User: The target is capsule biosynthesis protein CapG, from the Bacteroidota/Chlorobiota group.

Target sequence: MFNIIKKLYGYFLLMTRGGVAYARWLGVSVGTGCRIYTSSFGSEPFLTSIGDRVTITSGVKFITHDGSAWLVRDERGRRYVYNSIKIGNDVFVGVNTIILPGVEIGDRVIVAAGSVVTKSIPDGCIVAGVPARRIGEYAEYESFALNNFASEKDLSGYDYVSRVNMGLDIRGAKPLLG

Starting minibinder: MLSPEEVREYFTSLFEAAREARAEEGEYDPFYPENMEKFFDIFDEIMEDYGISGNAIIALLLYLHDQ

Here is the predicted structure of the unmutated complex.
Amino acid sequence: MFNIIKKLYGYFLLMTRGGVAYARWLGVSVGTGCRIYTSSFGSEPFLTSIGDRVTITSGVKFITHDGSAWLVRDERGRRYVYNSIKIGNDVFVGVNTIILPGVEIGDRVIVAAGSVVTKSIPDGCIVAGVPARRIGEYAEYESFALNNFASEKDLSGYDYVSRVNMGLDIRGAKPLLG
Amino acid sequence: MLSPEEVREYFTSLFEAAREARAEEGEYDPFYPENMEKFFDIFDEIMEDYGISGNAIIALLLYLHDQ
């Protein structure tokens, strides 16, 4: 009963004060300027730290223990293992990404949607896939974005549909898979 | 004593007001309806499994929020 009431209060807090407040209430260390749209911090949220200017999108899961240790046992009983997750500054974690125990993500990193992050990510990477692999450089993305994407200043004062049309990707459709 | 319908209206109004306040600060929650649905799913589970009234749950949440 107490655990389900705590869960209810957690959603109450999430709905009234947002995802950063919710994460901090669970015990996650969260820096400034963050946007957090997941509630899935697992059973050991105090093992997760998030730096400044980080976006965690919906469906992102933080895994801080390896439950398969349950299968291993002897006269001393079943085994348990936990590890921390650390995310640096200026990081974007895409929708439905899974982050495994012991992963450290550096600064200026983009993790594409649907990735499974099994290894630590150095500064300045763009990664994607299952398992996640380096697919690009933050600095190259940054340069392209500065020169080719619509800015807040350009879009200011327009309604939503107008802002979307003004912000359409100049590259158009994705190239054919192949 | 609020009816079950009035309890839902209370929380819906509260959550909508909070969402509007955060939207004025530039925050957008694309999963707001899903999160609200999950809140009510858990709320209903507490009432069904433990026999606790909606009014008692409101009082408990307000107590916890004041701590």

No binder here has been made or tested, so all structures and binding effects are predictions.

What happens to binding if we go with I57M+L61V?

Reply: It is predicted to weaken. In the binder's third helix, Leu61 lies against the target's Leu8, Tyr9 and Phe12, and the shorter valine no longer reaches Tyr9. Met57 only grazes Leu8, as Ile57 does. That makes position 61 the likelier cause, and the starting design remains the template.

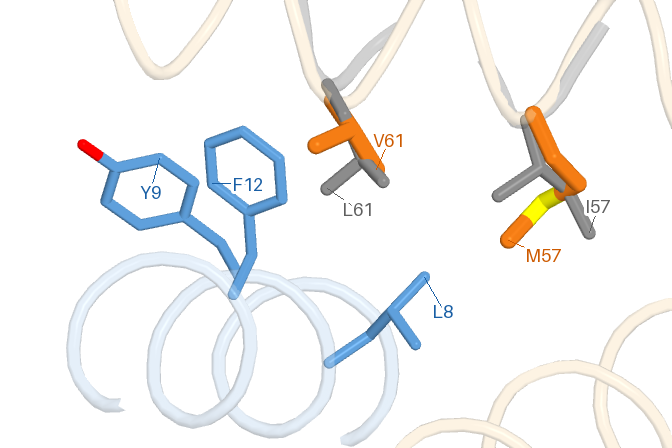
L61V and I57M beside target Leu8, Tyr9 and Phe12, with old side chains gray, new ones orange and target residues blue. The close-ups each come from a single predicted structure, whose polar contacts are dashed; the description keeps to bonds found in a majority of the models.

User: Does E45Q+L61H weaken binding?

Reply: Yes, the predictions say so. Gln45 keeps the glutamate's contact with target Ile4, but His61 retains only Phe12, and binder His65 loses its hydrogen bond to Tyr9. A polar ring probably suits this greasy patch less well than leucine does.

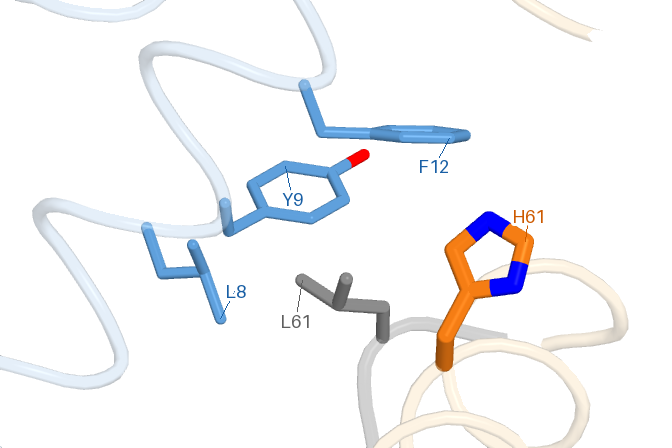
L61H with target Leu8, Tyr9 and Phe12.

User: Report the expected binding outcome of K38M+I46A relative to the template.

Reply: Likely comparable, so the template stays. Both sit in the binder's second helix. Met38 rests against target Tyr11 as the lysine does, while Ala46 gives up isoleucine's packing against Ile4, Ile5 and Leu8. Binder Ile52 and Ile57 settle against Ile5 and Leu8 respectively, perhaps compensating.

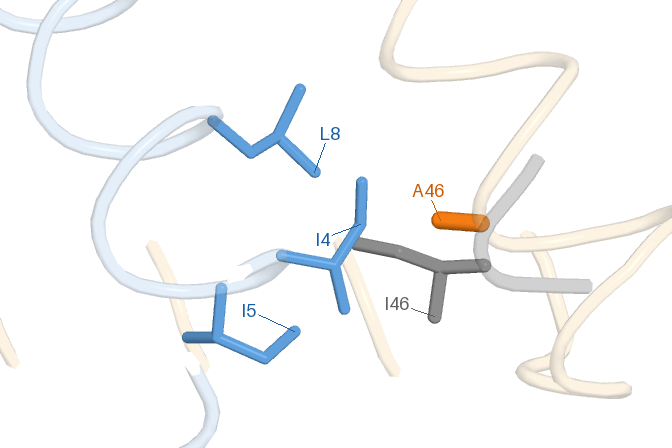
I46A with target Ile4, Ile5 and Leu8.

User: Assess whether the E27L+E45Q variant is likely to gain or lose affinity for the target.

Reply: Likely neither; affinity probably holds. In a binder loop, Leu27 meets target Tyr37 more fully than the glutamate does, without evident benefit. Gln45 still touches Ile4, and its apparent harmlessness here points to L61H as the trouble in round 2. Neither substitution is kept.

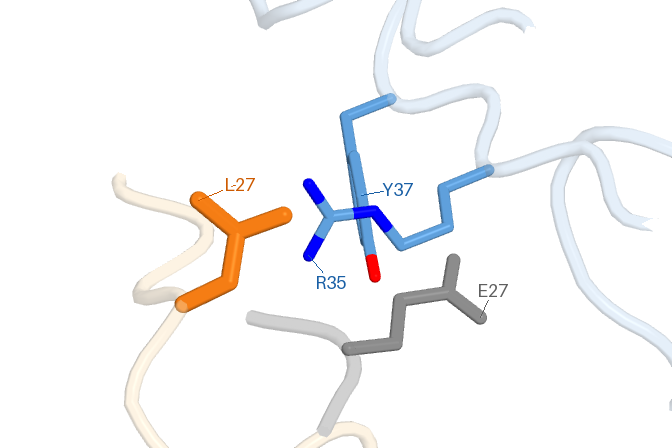
E27L near target Arg35 and Tyr37, with the old binder laid onto the new pose.

User: If you tried K38M+I42A in the binder, what outcome for binding would you anticipate?

Reply: A decline, as modelled. Met38 again keeps target Tyr11. Ile42, in the second helix, spans Ile4, Lys7, Leu8 and Tyr11, whereas alanine reaches only Leu8. Binder His65 also loses its hydrogen bond to Tyr9. These losses may explain the result for this particular pair.

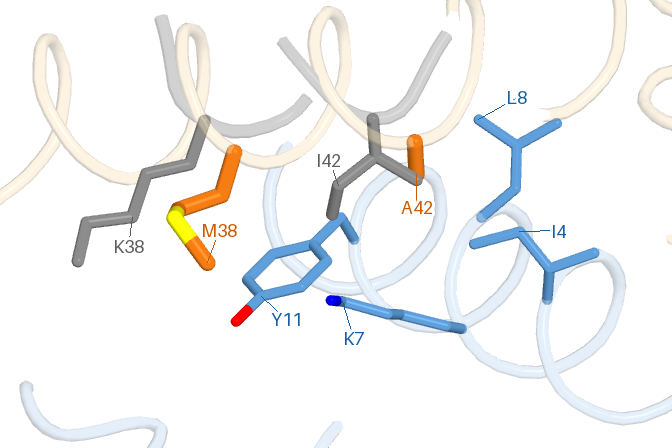
I42A and K38M with target Ile4, Lys7, Leu8 and Tyr11.

User: Is F31L+I46A an upgrade?

Reply: Yes, a predicted upgrade, and it becomes the template. In the binder's loop, Leu31 keeps the phenylalanine's contact with target Ser58. Ala46 only brushes Ile4, while binder Pro30 meets Tyr37 and Ile57 meets Leu8. Binder Arg22 loses its hydrogen bonds to the backbone of Met15 and Thr16. Much the same shifts accompany the neutral round 3, so the contacts don't explain the gain.

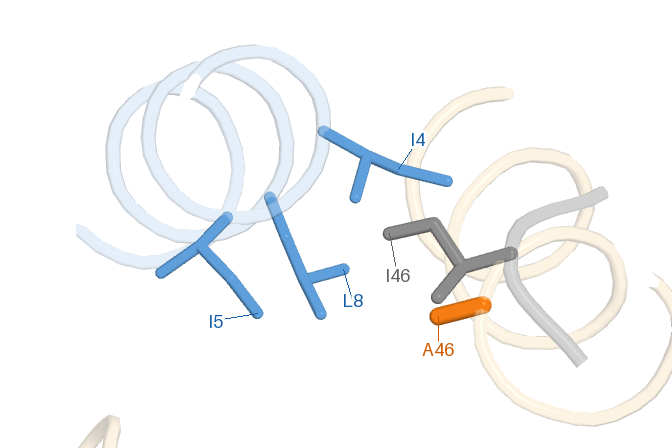
I46A with target Ile4, Ile5 and Leu8.

User: What happens to binding if we go with A18F+R22V?

Reply: It gets far weaker in the prediction, with no reliable bound arrangement to inspect. In the binder's first helix, Ala18 sits against target Thr16, and Arg22 against Arg17. Phenylalanine may be too large for alanine's space, and valine lacks arginine's reach and hydrogen bonding. Either could be responsible.

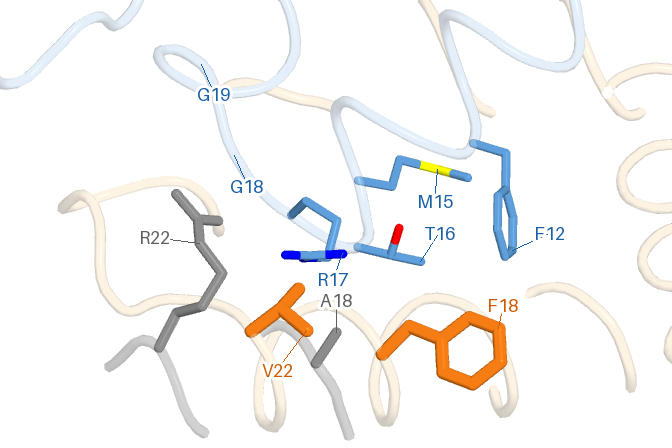
A18F and R22V with target Phe12, Met15, Thr16, Arg17, Gly18 and Gly19.

User: Does L14P+F43L weaken binding?

Reply: Yes, it is expected to. Binder Leu14 leans on target Phe12, while proline makes no lasting contact and, lacking a backbone NH, may distort the first helix. Leu43, in the second helix, meets Leu8 more fully than the phenylalanine does, but that apparently cannot compensate.

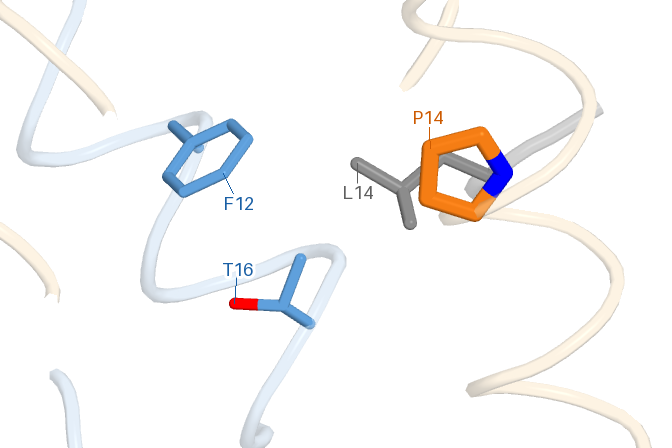
L14P with target Phe12 and Thr16.

User: Report the expected binding outcome of F43V+L60V relative to the template.

Reply: Likely comparable. Val43 gains a firmer contact with target Leu8, while shortening Leu60 in the third helix leaves it only skimming Ile5. The effects may cancel, or both may be small. The template is unchanged.

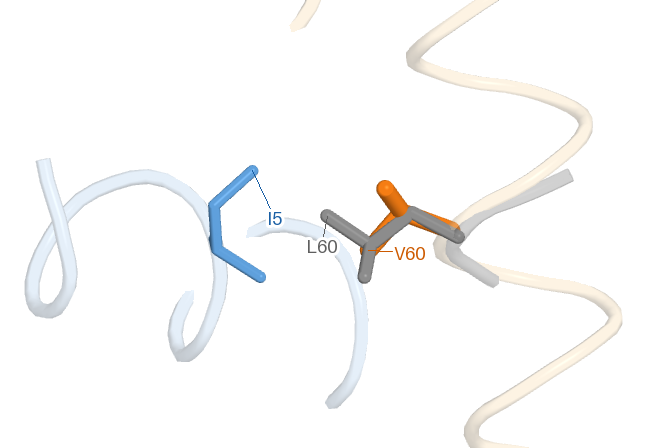
L60V with target Ile5.

User: Assess whether the F11L+I57S variant is likely to gain or lose affinity for the target.

Reply: Likely neither. Leu11, in the first helix, keeps just a light touch on target Phe12, and Ser57 loosens isoleucine's contact with Leu8. Binder Phe43 moves against Leu8, possibly covering for it. Neither substitution carries forward.

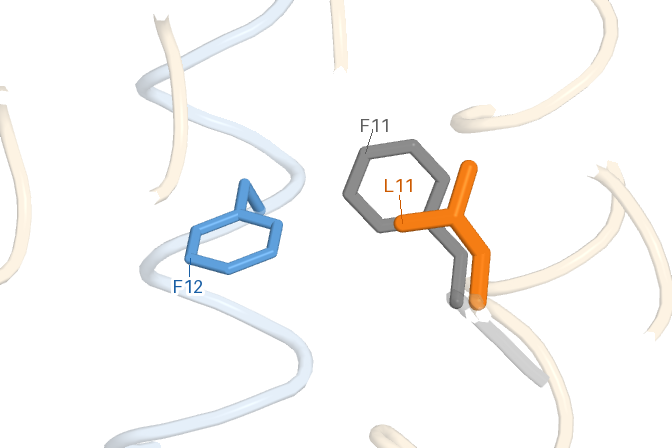
F11L with target Phe12.

User: If you tried F11T+F15I in the binder, what outcome for binding would you anticipate?

Reply: A predicted decline. Ile15, in the first helix, preserves the phenylalanine's contacts with target Phe12, Met15 and Thr16, though with a smaller side chain. Thr11 falls out of contact with Phe12. Thinner hydrophobic cover around that ring is a plausible cause, though contacts elsewhere shift too.

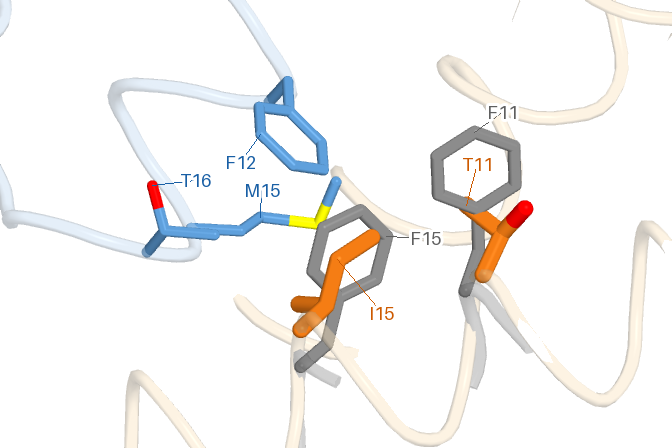
F15I and F11T with target Phe12, Met15 and Thr16.

User: Is L14I+L31V an upgrade?

Reply: Yes, it is computed to be, and both join the template. Val31 trades target Ser58 for Tyr37, and the backbone of binder Tyr28 gains a hydrogen bond to that tyrosine. Ile14 only brushes Phe12 and Thr16, where leucine sits firmly on Phe12. A better seated loop may explain the gain, though neither substitution is tried alone.

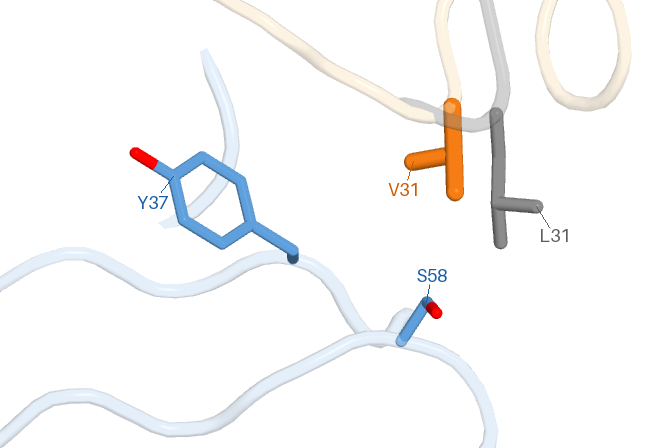
L31V with target Tyr37 and Ser58.

User: What happens to binding if we go with Y32F+I42A?

Reply: It is predicted to improve, giving a new template. Phe32, in the second helix, drops the hydroxyl and stays against target Met15. Ala42 gives up Ile4 and Tyr11 but keeps Lys7 and Leu8. Binder Glu45 now forms a salt bridge with Lys7, and Arg22 regains its hydrogen bond to the Met15 backbone. I42A is also part of the weaker pair in round 5, so its effect may depend on its surroundings, or Y32F may supply the gain.

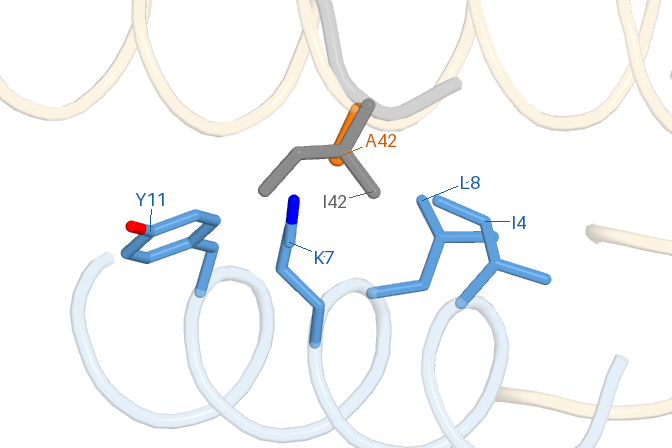
I42A with target Ile4, Lys7, Leu8 and Tyr11.

User: Does N35V+M36V weaken binding?

Reply: Yes, the predicted loss is large. Val35 adds target Tyr11 and Met15 to the asparagine's contact with Leu14, and Val36 still meets Met15, but the Glu45 salt bridge to target Lys7 disappears. The contacts hardly explain so steep a fall. Adjacent valines, branched close to the backbone, may destabilize the binder's second helix.

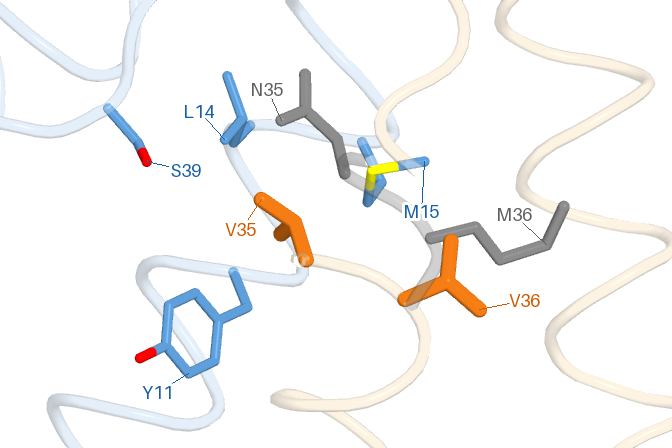
N35V and M36V with target Tyr11, Leu14, Met15 and Ser39.

User: Report the expected binding outcome of F11I+N35W relative to the template.

Reply: Likely impaired. Trp35 keeps target Leu14 and extends to Tyr37 and Thr38, but Ile11 loses Phe12, as threonine does in round 11. Both replacements for Asn35 add contacts yet belong to weaker designs, so either substitution could be at fault here.

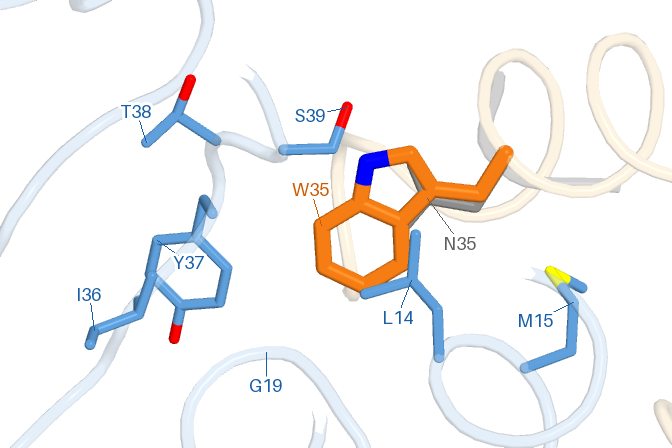
N35W with target Leu14, Met15, Gly19, Ile36, Tyr37, Thr38 and Ser39.

User: Assess whether the M36Q+A42V variant is likely to gain or lose affinity for the target.

Reply: Likely neither, so the template stands. Gln36 preserves the methionine's contact with target Met15. Val42 recovers Ile4 and Tyr11, while binder Glu45 loses its salt bridge to Lys7. The extra packing and the lost charge pair may offset each other.

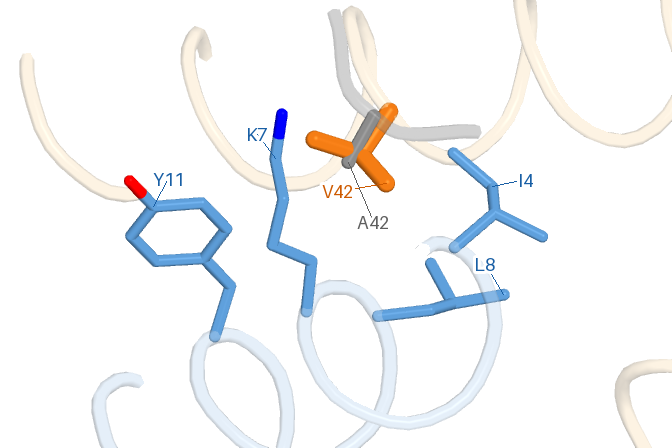
A42V with target Ile4, Lys7, Leu8 and Tyr11.

User: If you tried I14M+A46V in the binder, what outcome for binding would you anticipate?

Reply: A decline is predicted. Met14 presses more firmly on target Phe12, and Val46 on Ile4 and Leu8. However, binder Ala42 and Glu45 both lose Lys7, and Ile57 loses Leu8. The added bulk may nudge neighbouring residues off the target.

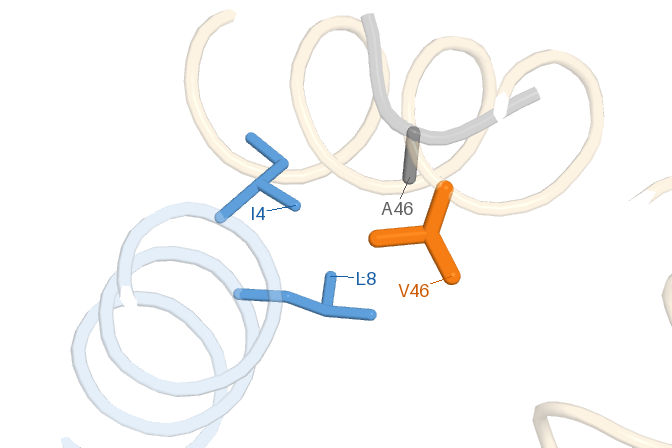
A46V with target Ile4 and Leu8.

User: Which design is best overall?

Reply: The round 13 template, which carries L14I+F31V+Y32F+I42A+I46A relative to the start. It is predicted to bind far better than the starting design, with a confidently modelled interface.

Final sequence: MLSPEEVREYFTSIFEAAREARAEEGEYDPVFPENMEKFFDAFDEAMEDYGISGNAIIALLLYLHDQ

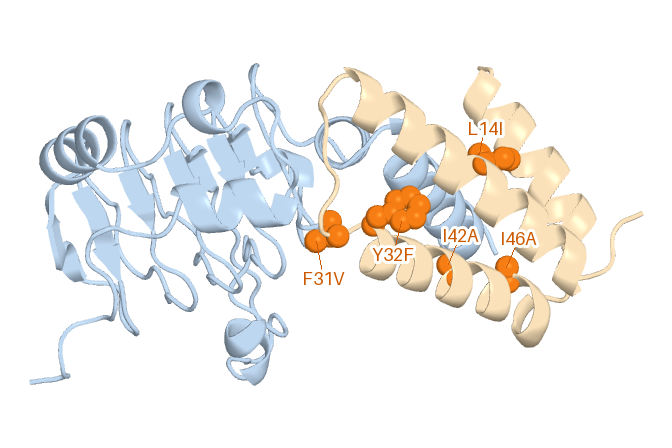
The whole final complex, with the target pale blue, the binder pale orange and side chains that differ from the start as orange spheres.

User: What does this target want from a binder?

Reply: The predictions favor hydrophobic cover along the target's helical stretch from Ile4 to Arg17, especially Leu8, Tyr9, Phe12 and Met15. On the binder, that means leucine at 61 and a large hydrophobic residue at 11, either phenylalanine or apparently leucine. Phe15 and Phe39 also meet Phe12, though Phe39 is never varied. Phe32 and Met36 flank Met15, with glutamine seemingly tolerated at 36.

Around that core, the favored design has alanine at binder positions 18, 42 and 46, isoleucine at 14, asparagine at 35, and valine at 31 against the target's Tyr37. Binder Arg22 hydrogen bonds to the target's backbone, His65 does so to Arg17, and Glu45 pairs with Lys7.

The predictions disfavor pairs that put valine or histidine at binder position 61, threonine or isoleucine at 11, proline at 14, or tryptophan at 35, and above all A18F+R22V and N35V+M36V. Because substitutions always come in pairs, individual preferences remain inferences, and extra contacts alone are a poor guide to predicted binding.